Q: The target is a Nudix hydrolase domain-containing protein from Anaeromassilibacillus: MPVISFYPRLPHGVSPLFSFVLAKKDAKWVLCRQKARTTWEFPGGHIEPGESPEAAARRELWEETGAVRYHLEYLCAYSVEGDPIDGVDKNYGVLYTATIETFEELPPMEMAEMRLFAELPTNMTYPQLQPKMALYAENVGKWKKEKGTP

The starting nanobody is: QVQLQESGGGLVQAGGSLKLSCTASGLTSSISSMGWFRQIARKKREFVASISSYPGITNYLDSVKGRFIISRDDAKNTLYLQMNSLKPEDTAVYYCAARVKRSGGAYDPPYYYWGQGTQVTVSS

The predicted pose of the binder on its target:
Amino acid sequence: MPVISFYPRLPHGVSPLFSFVLAKKDAKWVLCRQKARTTWEFPGGHIEPGESPEAAARRELWEETGAVRYHLEYLCAYSVEGDPIDGVDKNYGVLYTATIETFEELPPMEMAEMRLFAELPTNMTYPQLQPKMALYAENVGKWKKEKGTP
Amino acid sequence: QVQLQESGGGLVQAGGSLKLSCTASGLTSSISSMGWFRQIARKKREFVASISSYPGITNYLDSVKGRFIISRDDAKNTLYLQMNSLKPEDTAVYYCAARVKRSGGAYDPPYYYWGQGTQVTVSS
């Protein structure tokens, strides 16, 4: 069972592997689906050599959703344990939030579809990780549903 | 499915300049970023510079920042590396690389296509 932990900042001395974007348009979640899957995920992926986590987030957002105009904000760092990558049990990533204004046509890459969801679907690609990322964002007040605005 | 052809390498004196080119062909619409890596003799290939297809963010190895400029010409499917103020330690085989995201989850690494490499030699 993988365990996800959240941090205001990356711990000193760690290099994150991933950037993900908790993106919304018109108060709906922006999710993407890979050509080979029937499940939905937040846009994101590996941080490339020489690439900042923010640069990776912007690149992945376009690649996977076609977003071209938006407001992007740092949210937090996270770690995952119990789901090893290359024999390393603990890995780190960076989360952003984004409010999307404009999409263009989805680039012809690995994603078959971008779709807007009022609520997260039950068939997430990473069901033990990504719903907790969304919950964390709501709990720290970035997108508090209970603040009287939808 | 992507082929890369580098050119522009050669011998140059320290302080000089070279411009590398890389022409991409094949399924170029699937490329998410392009970049340059270099291999100094008997060392691992190291990142030099990259540029994403969108929004066109450039990244540089710290030791080349301010001296090297990556750019591309989308109409020609050609990537460039302008190398200024060259130093003997820049001597390496320079490889063009194209990043293509493979089918799989966000945790699967992307696939890179590589050119054959072009030699850059900087004499002191």

How does it sit?

A: Numbering each chain sequentially, the binder's CDR2 lies against target R58, R59 and W62. In CDR3, R99 and K101 form salt bridges with the target's acidic patch around E60, while A106 and Y107 reach target F20 and Y126. All structures and outcomes here are computed predictions, with no measured affinity behind them.

Q: Consider S29E+G104L+D108T. Binder S29, in CDR1, grazes target P108 and M109; in CDR3, the G104 and D108 backbones hydrogen-bond to target Q34 and H46, respectively. Worth it?

A: Probably, yes. A gain in binding is predicted, and all three replacements carry forward. L104 nestles among target C32, R33, Q34, E41, E64, M109 and A112, while E29 and T108 make no lasting contact. Leucine plausibly fills space that glycine leaves empty, though this candidate cannot separate the effects.

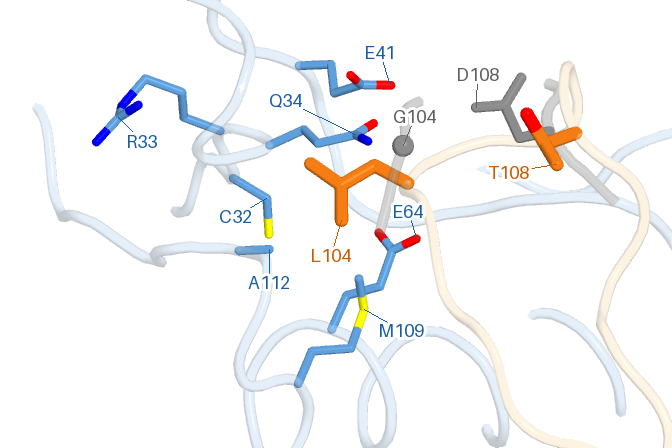
G104L and D108T near target Q34, E41 and M109, the old binder overlaid on the new pose, with old side chains gray, new ones orange and target residues blue. In every panel, a dashed line is a polar contact in that particular model; the discussion ignores those that don't recur across predictions.

Q: Binder A106 touches target F18. If A106V were adopted, would it be worth keeping?

A: Yes, predicted binding improves, and it joins the best design so far. V106 contacts target F18, F20, I85 and Y126, with a backbone hydrogen bond to Y126. Valine probably fills this hydrophobic pocket more fully.

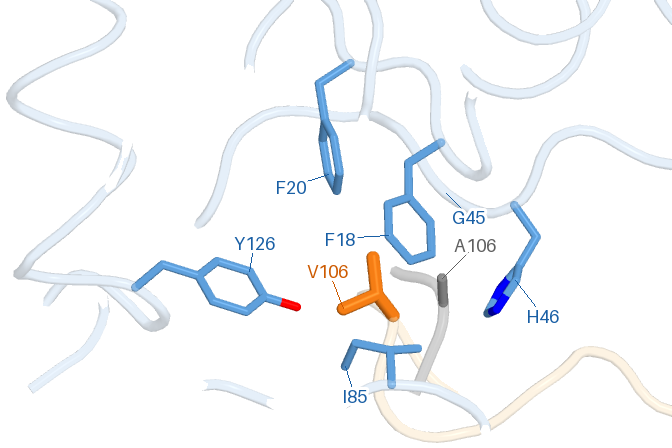
A106V beside target F18, F20, I85 and Y126.

Q: In CDR3, R99 pairs with target E48, E60 and E63, Y107 hydrogen-bonds to target D83 and lies against I85 and Y126, and P110 rests on target H46. Tighter or looser after R99N+Y107L+P110S?

A: Much looser, by prediction. N99 and S110 hydrogen-bond to target E48, and L107 retains only I85. Losing both the salt bridges and the tyrosine contacts is the likely cost.

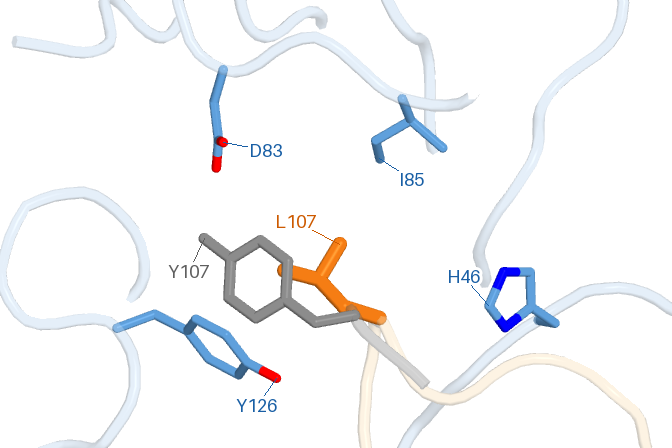
Y107L beside target D83, I85 and Y126.

Q: The binder's G105 backbone bonds to target E41, Y107 to target D83, and T108 only brushes target H46. Would you expect G105M+Y107F+T108D to help engagement?

A: No, it should hinder it badly, and no reliable pose emerges. Methionine may crowd the loop, and phenylalanine lacks the hydroxyl for D83, but both explanations are guesses.

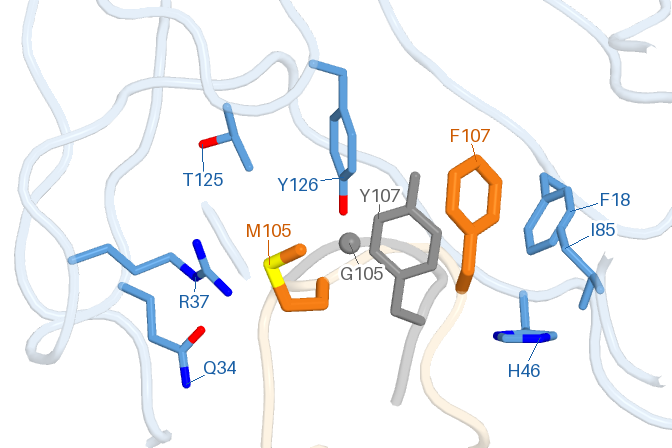
Y107F and G105M near target Q34, R37, I85 and Y126.

Q: What about S33K+P55V+Y107N? Binder S33 skims target R59, P55 in CDR2 leans on target R58, and Y107 covers target I85 and Y126. Worth it?

A: Probably not; predicted binding falls steeply, and the binder's placement is uncertain. Lysine could be repelled by R59, and asparagine offers little hydrophobic surface.

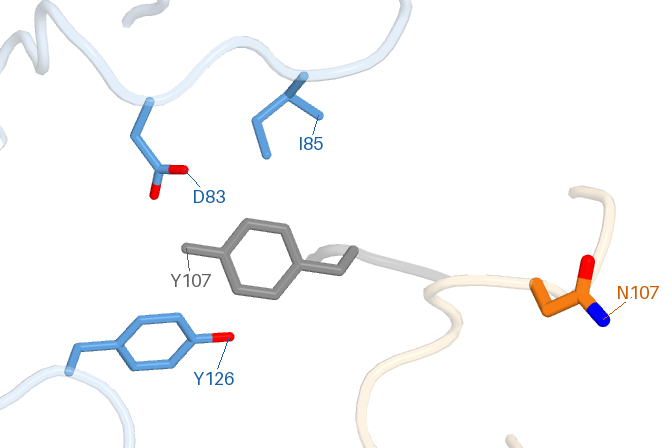
Y107N near target D83, I85 and Y126, with the variant overlaid on the earlier pose.

Q: Binder S32 hydrogen-bonds to target E63, L104 sits by target C32 and M109, and V106 by target F18 and F20. Would S32N+L104R+V106A be worth keeping?

A: No, modelled binding declines sharply, with no dependable pose. Alanine undoes an earlier gain, and arginine may be too long for leucine's niche.

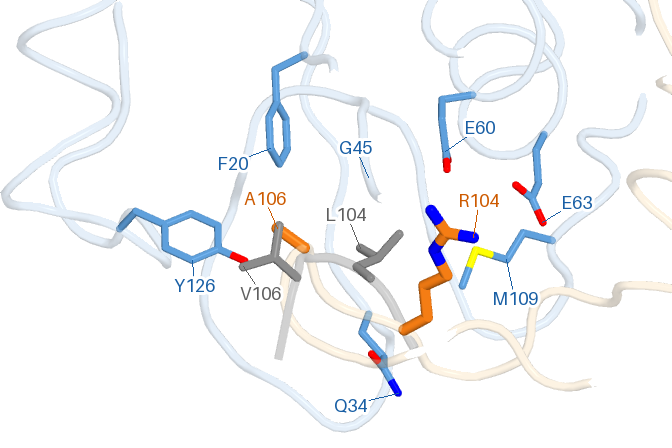
L104R and V106A near target F20, Q34 and M109, with the variant overlaid on the earlier pose.

Q: Binder Y107 touches target D83, I85 and Y126. Tighter or looser after Y107K alone?

A: Far looser, as computed. K107 forms a salt bridge with D83 but leaves I85 and Y126. Charge pairing apparently cannot replace the ring's packing.

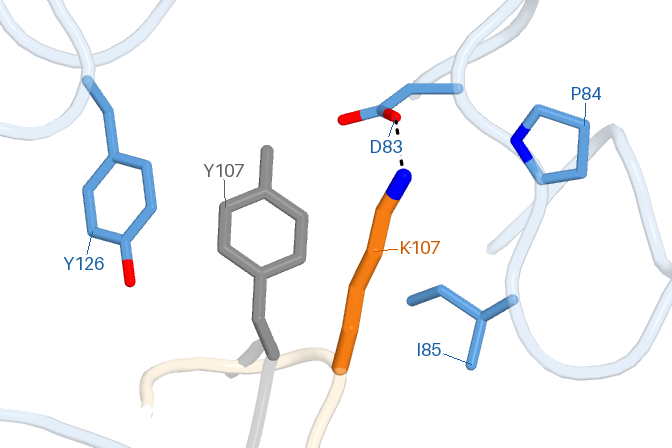
Y107K beside target D83, I85 and Y126.

Q: Binder Y54, in CDR2, contacts target W62 and V68, while V106 and Y107 share target I85 and Y126. Would you expect Y54H+V106T+Y107D to help?

A: No, it should seriously hinder engagement. H54 keeps W62 but loses V68, T106 hydrogen-bonds to Y126 but loses I85, and D107 pairs with target R37 instead. The new polar contacts seem a poor trade for hydrophobic ones.

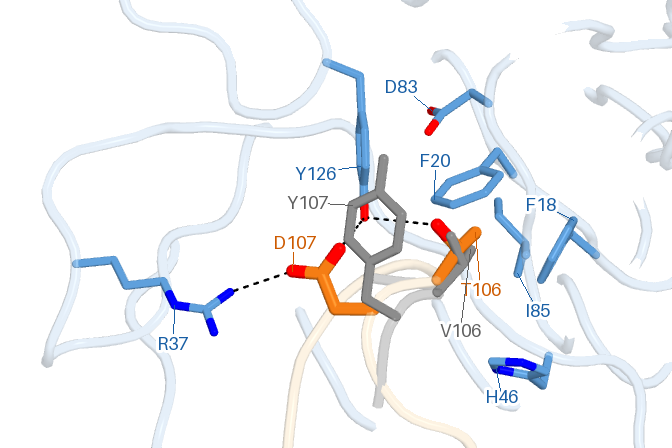
V106T and Y107D near target F18, R37, I85 and Y126.

Q: Take Y54L+N59V+Y107F. Binder Y54 hydrogen-bonds to the target's V68 backbone, N59 rests on target G50 and E51, and Y107 bonds to target D83. Worth it?

A: Probably not; a large drop is predicted, without a trustworthy pose. Removing the tyrosine hydroxyls may matter, but no replacement can be singled out.

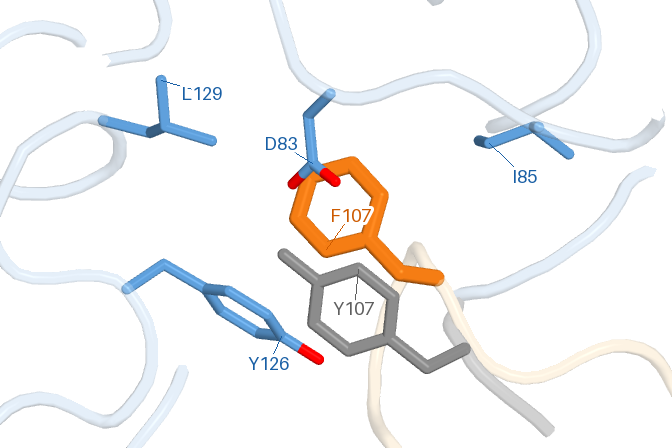
Y107F near target D83, I85 and Y126.

Q: Binder N59 meets target G50 and E51, L104 reaches target M109 and A112, and P110 touches target H46. Would N59A+L104V+P110F be worth keeping?

A: No, computed binding weakens greatly. A59 loses E51, the shorter V104 misses M109 and A112, and F110 stays on H46. Reduced packing may contribute.

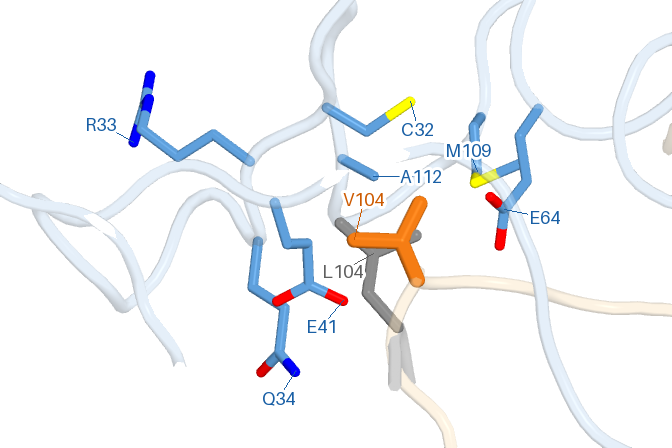
L104V among target C32, Q34, M109 and A112.

Q: Binder K101 forms salt bridges with target E60 and E64 and hydrogen-bonds to the target's G44 backbone. Tighter or looser after K101D?

A: Much looser in the prediction, which settles on no clear pose. Aspartate would put negative charge among glutamates, so repulsion is the probable cause.

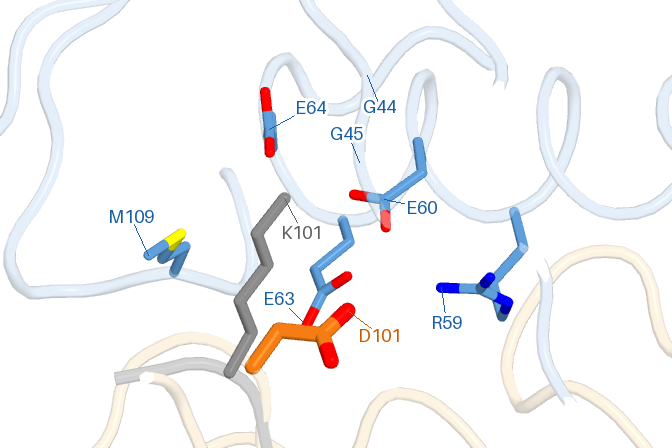
K101D near target E60, E63 and E64, with the variant overlaid on the earlier pose.

Q: Binder N59 lies on target G50 and E51, G105 bonds to target E41, and Y112 in CDR3 hydrogen-bonds to target E48. Would you expect N59R+G105F+Y112R to help?

A: No, it should hinder engagement severely, and the pose is unresolved. Despite nearby acids, the arginines bring no rescue; phenylalanine may not fit where glycine does.

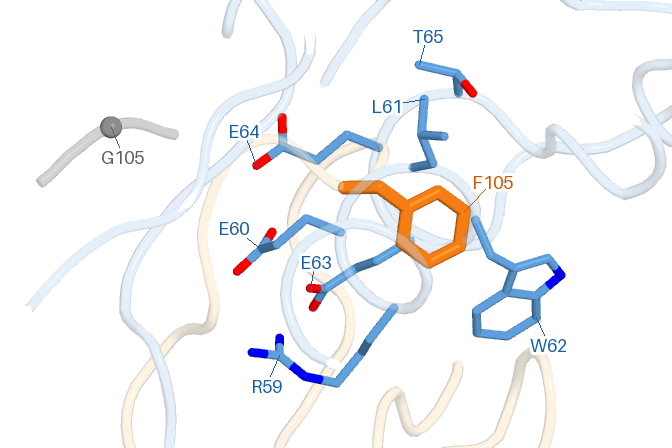
G105F near target E60, W62 and E64, with the variant overlaid on the earlier pose.

Q: Binder V106 sits against target F18, F20, I85 and Y126. Is V106I worth it?

A: Probably not; binding is predicted to fall a long way. I106 keeps the aromatic contacts but loses I85, and binder S53 and Y54 give up contacts too. With alanine also inferior, the pocket seems sized for valine.

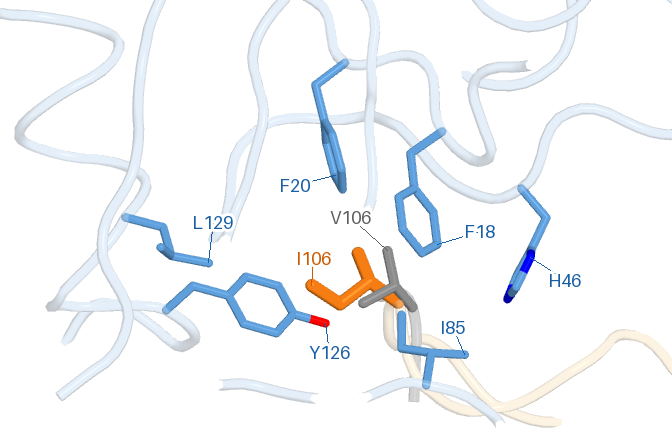
V106I beside target F18, F20, I85 and Y126.

Q: Binder K101 engages target G44, E60 and E64. If K101R were adopted, would it be worth keeping?

A: No, predicted binding declines, though less than with aspartate. R101 loses the salt bridges and instead touches target W62, E63, L106, P107 and M109. Lysine's shape apparently matters along with its charge.

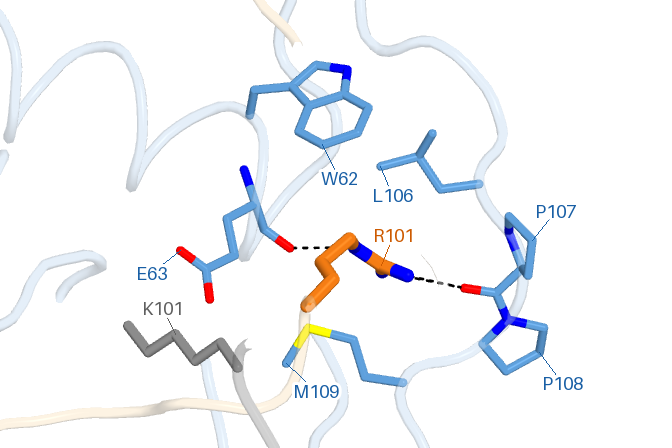
K101R near target W62, E63 and M109, with the old binder overlaid on the new pose.

Q: Binder S103, in CDR3, hydrogen-bonds to target Q34 and R37. Tighter or looser after S103I?

A: Far looser, according to the model, with no convincing pose. Isoleucine has no hydroxyl and probably crowds a polar spot.

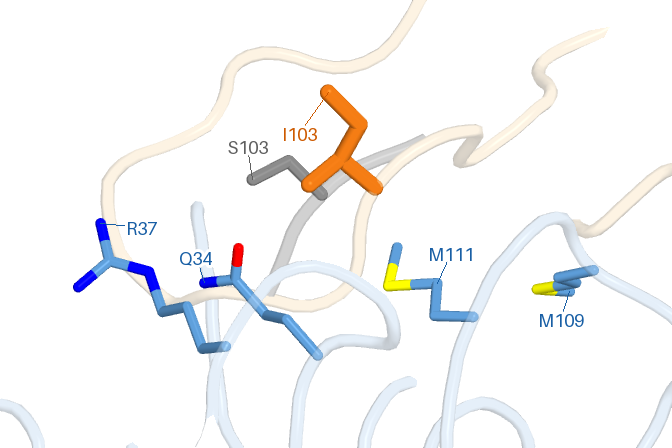
S103I near target Q34, R37 and M111.

Q: Binder I57, in CDR2, rests against target A55 and R58. Would you expect I57Y to help?

A: No, it should hinder engagement considerably. Y57 hydrogen-bonds to target E51 and touches A55 and R59, but the pose shifts and binder S32 loses target E63. The larger ring may push the binder out of position.

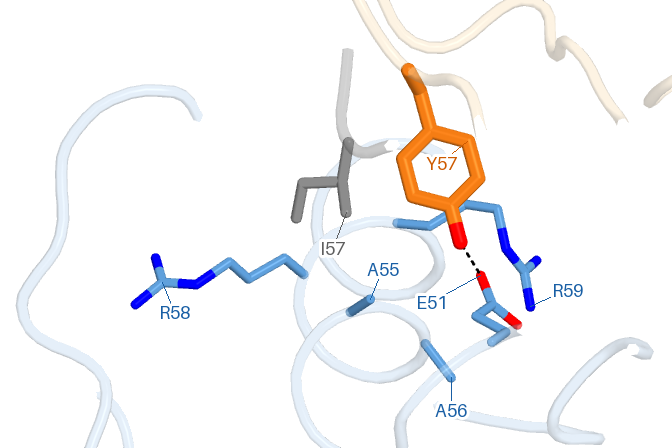
I57Y beside target E51, A55, R58 and R59.

Q: Consider L104G+V106A+Y107F. Binder L104 packs around target Q34 and M109, V106 against target F18 and I85, and Y107 bonds to target D83. Worth it?

A: Probably not; a large loss is predicted. G104 keeps only a backbone bond to Q34, A106 loses F18 and I85, and F107 leaves D83 for target F18, F20, Y126 and L129. The ring's new contacts apparently cannot compensate.

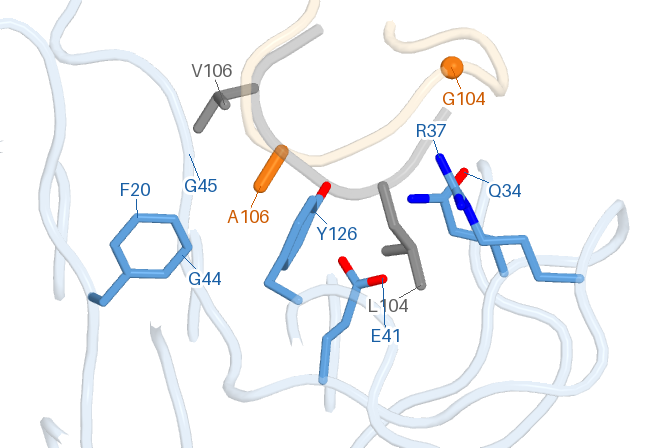
V106A and L104G near target F20, Q34 and Y126.

Q: Which design is best overall?

A: The one carrying S29E+G104L+A106V+D108T, with a confidently modelled interface and far better predicted binding than the start: QVQLQESGGGLVQAGGSLKLSCTASGLTESISSMGWFRQIARKKREFVASISSYPGITNYLDSVKGRFIISRDDAKNTLYLQMNSLKPEDTAVYYCAARVKRSLGVYTPPYYYWGQGTQVTVSS

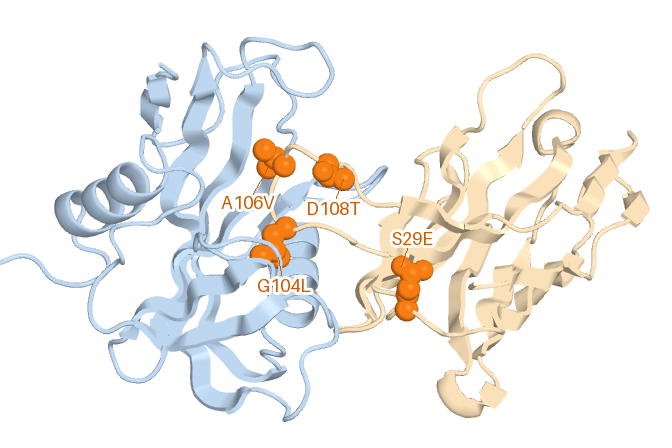
The final complex, with the target pale blue, the binder pale orange and side chains that differ from the start as orange spheres.

Q: What does this target want from a binder?

A: The predictions favor a closely fitted CDR3: lysine at 101 for target E60 and E64, serine at 103 for target Q34 and R37, valine at 106 for the pocket around target F18 and F20, and tyrosine at 107 for target D83, I85 and Y126. Leucine at 104 also looks valuable and, like binder R99, G105 and Y54, seems worth keeping, although these change only in combinations. In CDR2, position 57 does better with isoleucine than tyrosine. The predictions argue against negative charge facing the glutamates, extra bulk at snug sites, and trading hydrophobic packing for a new polar contact.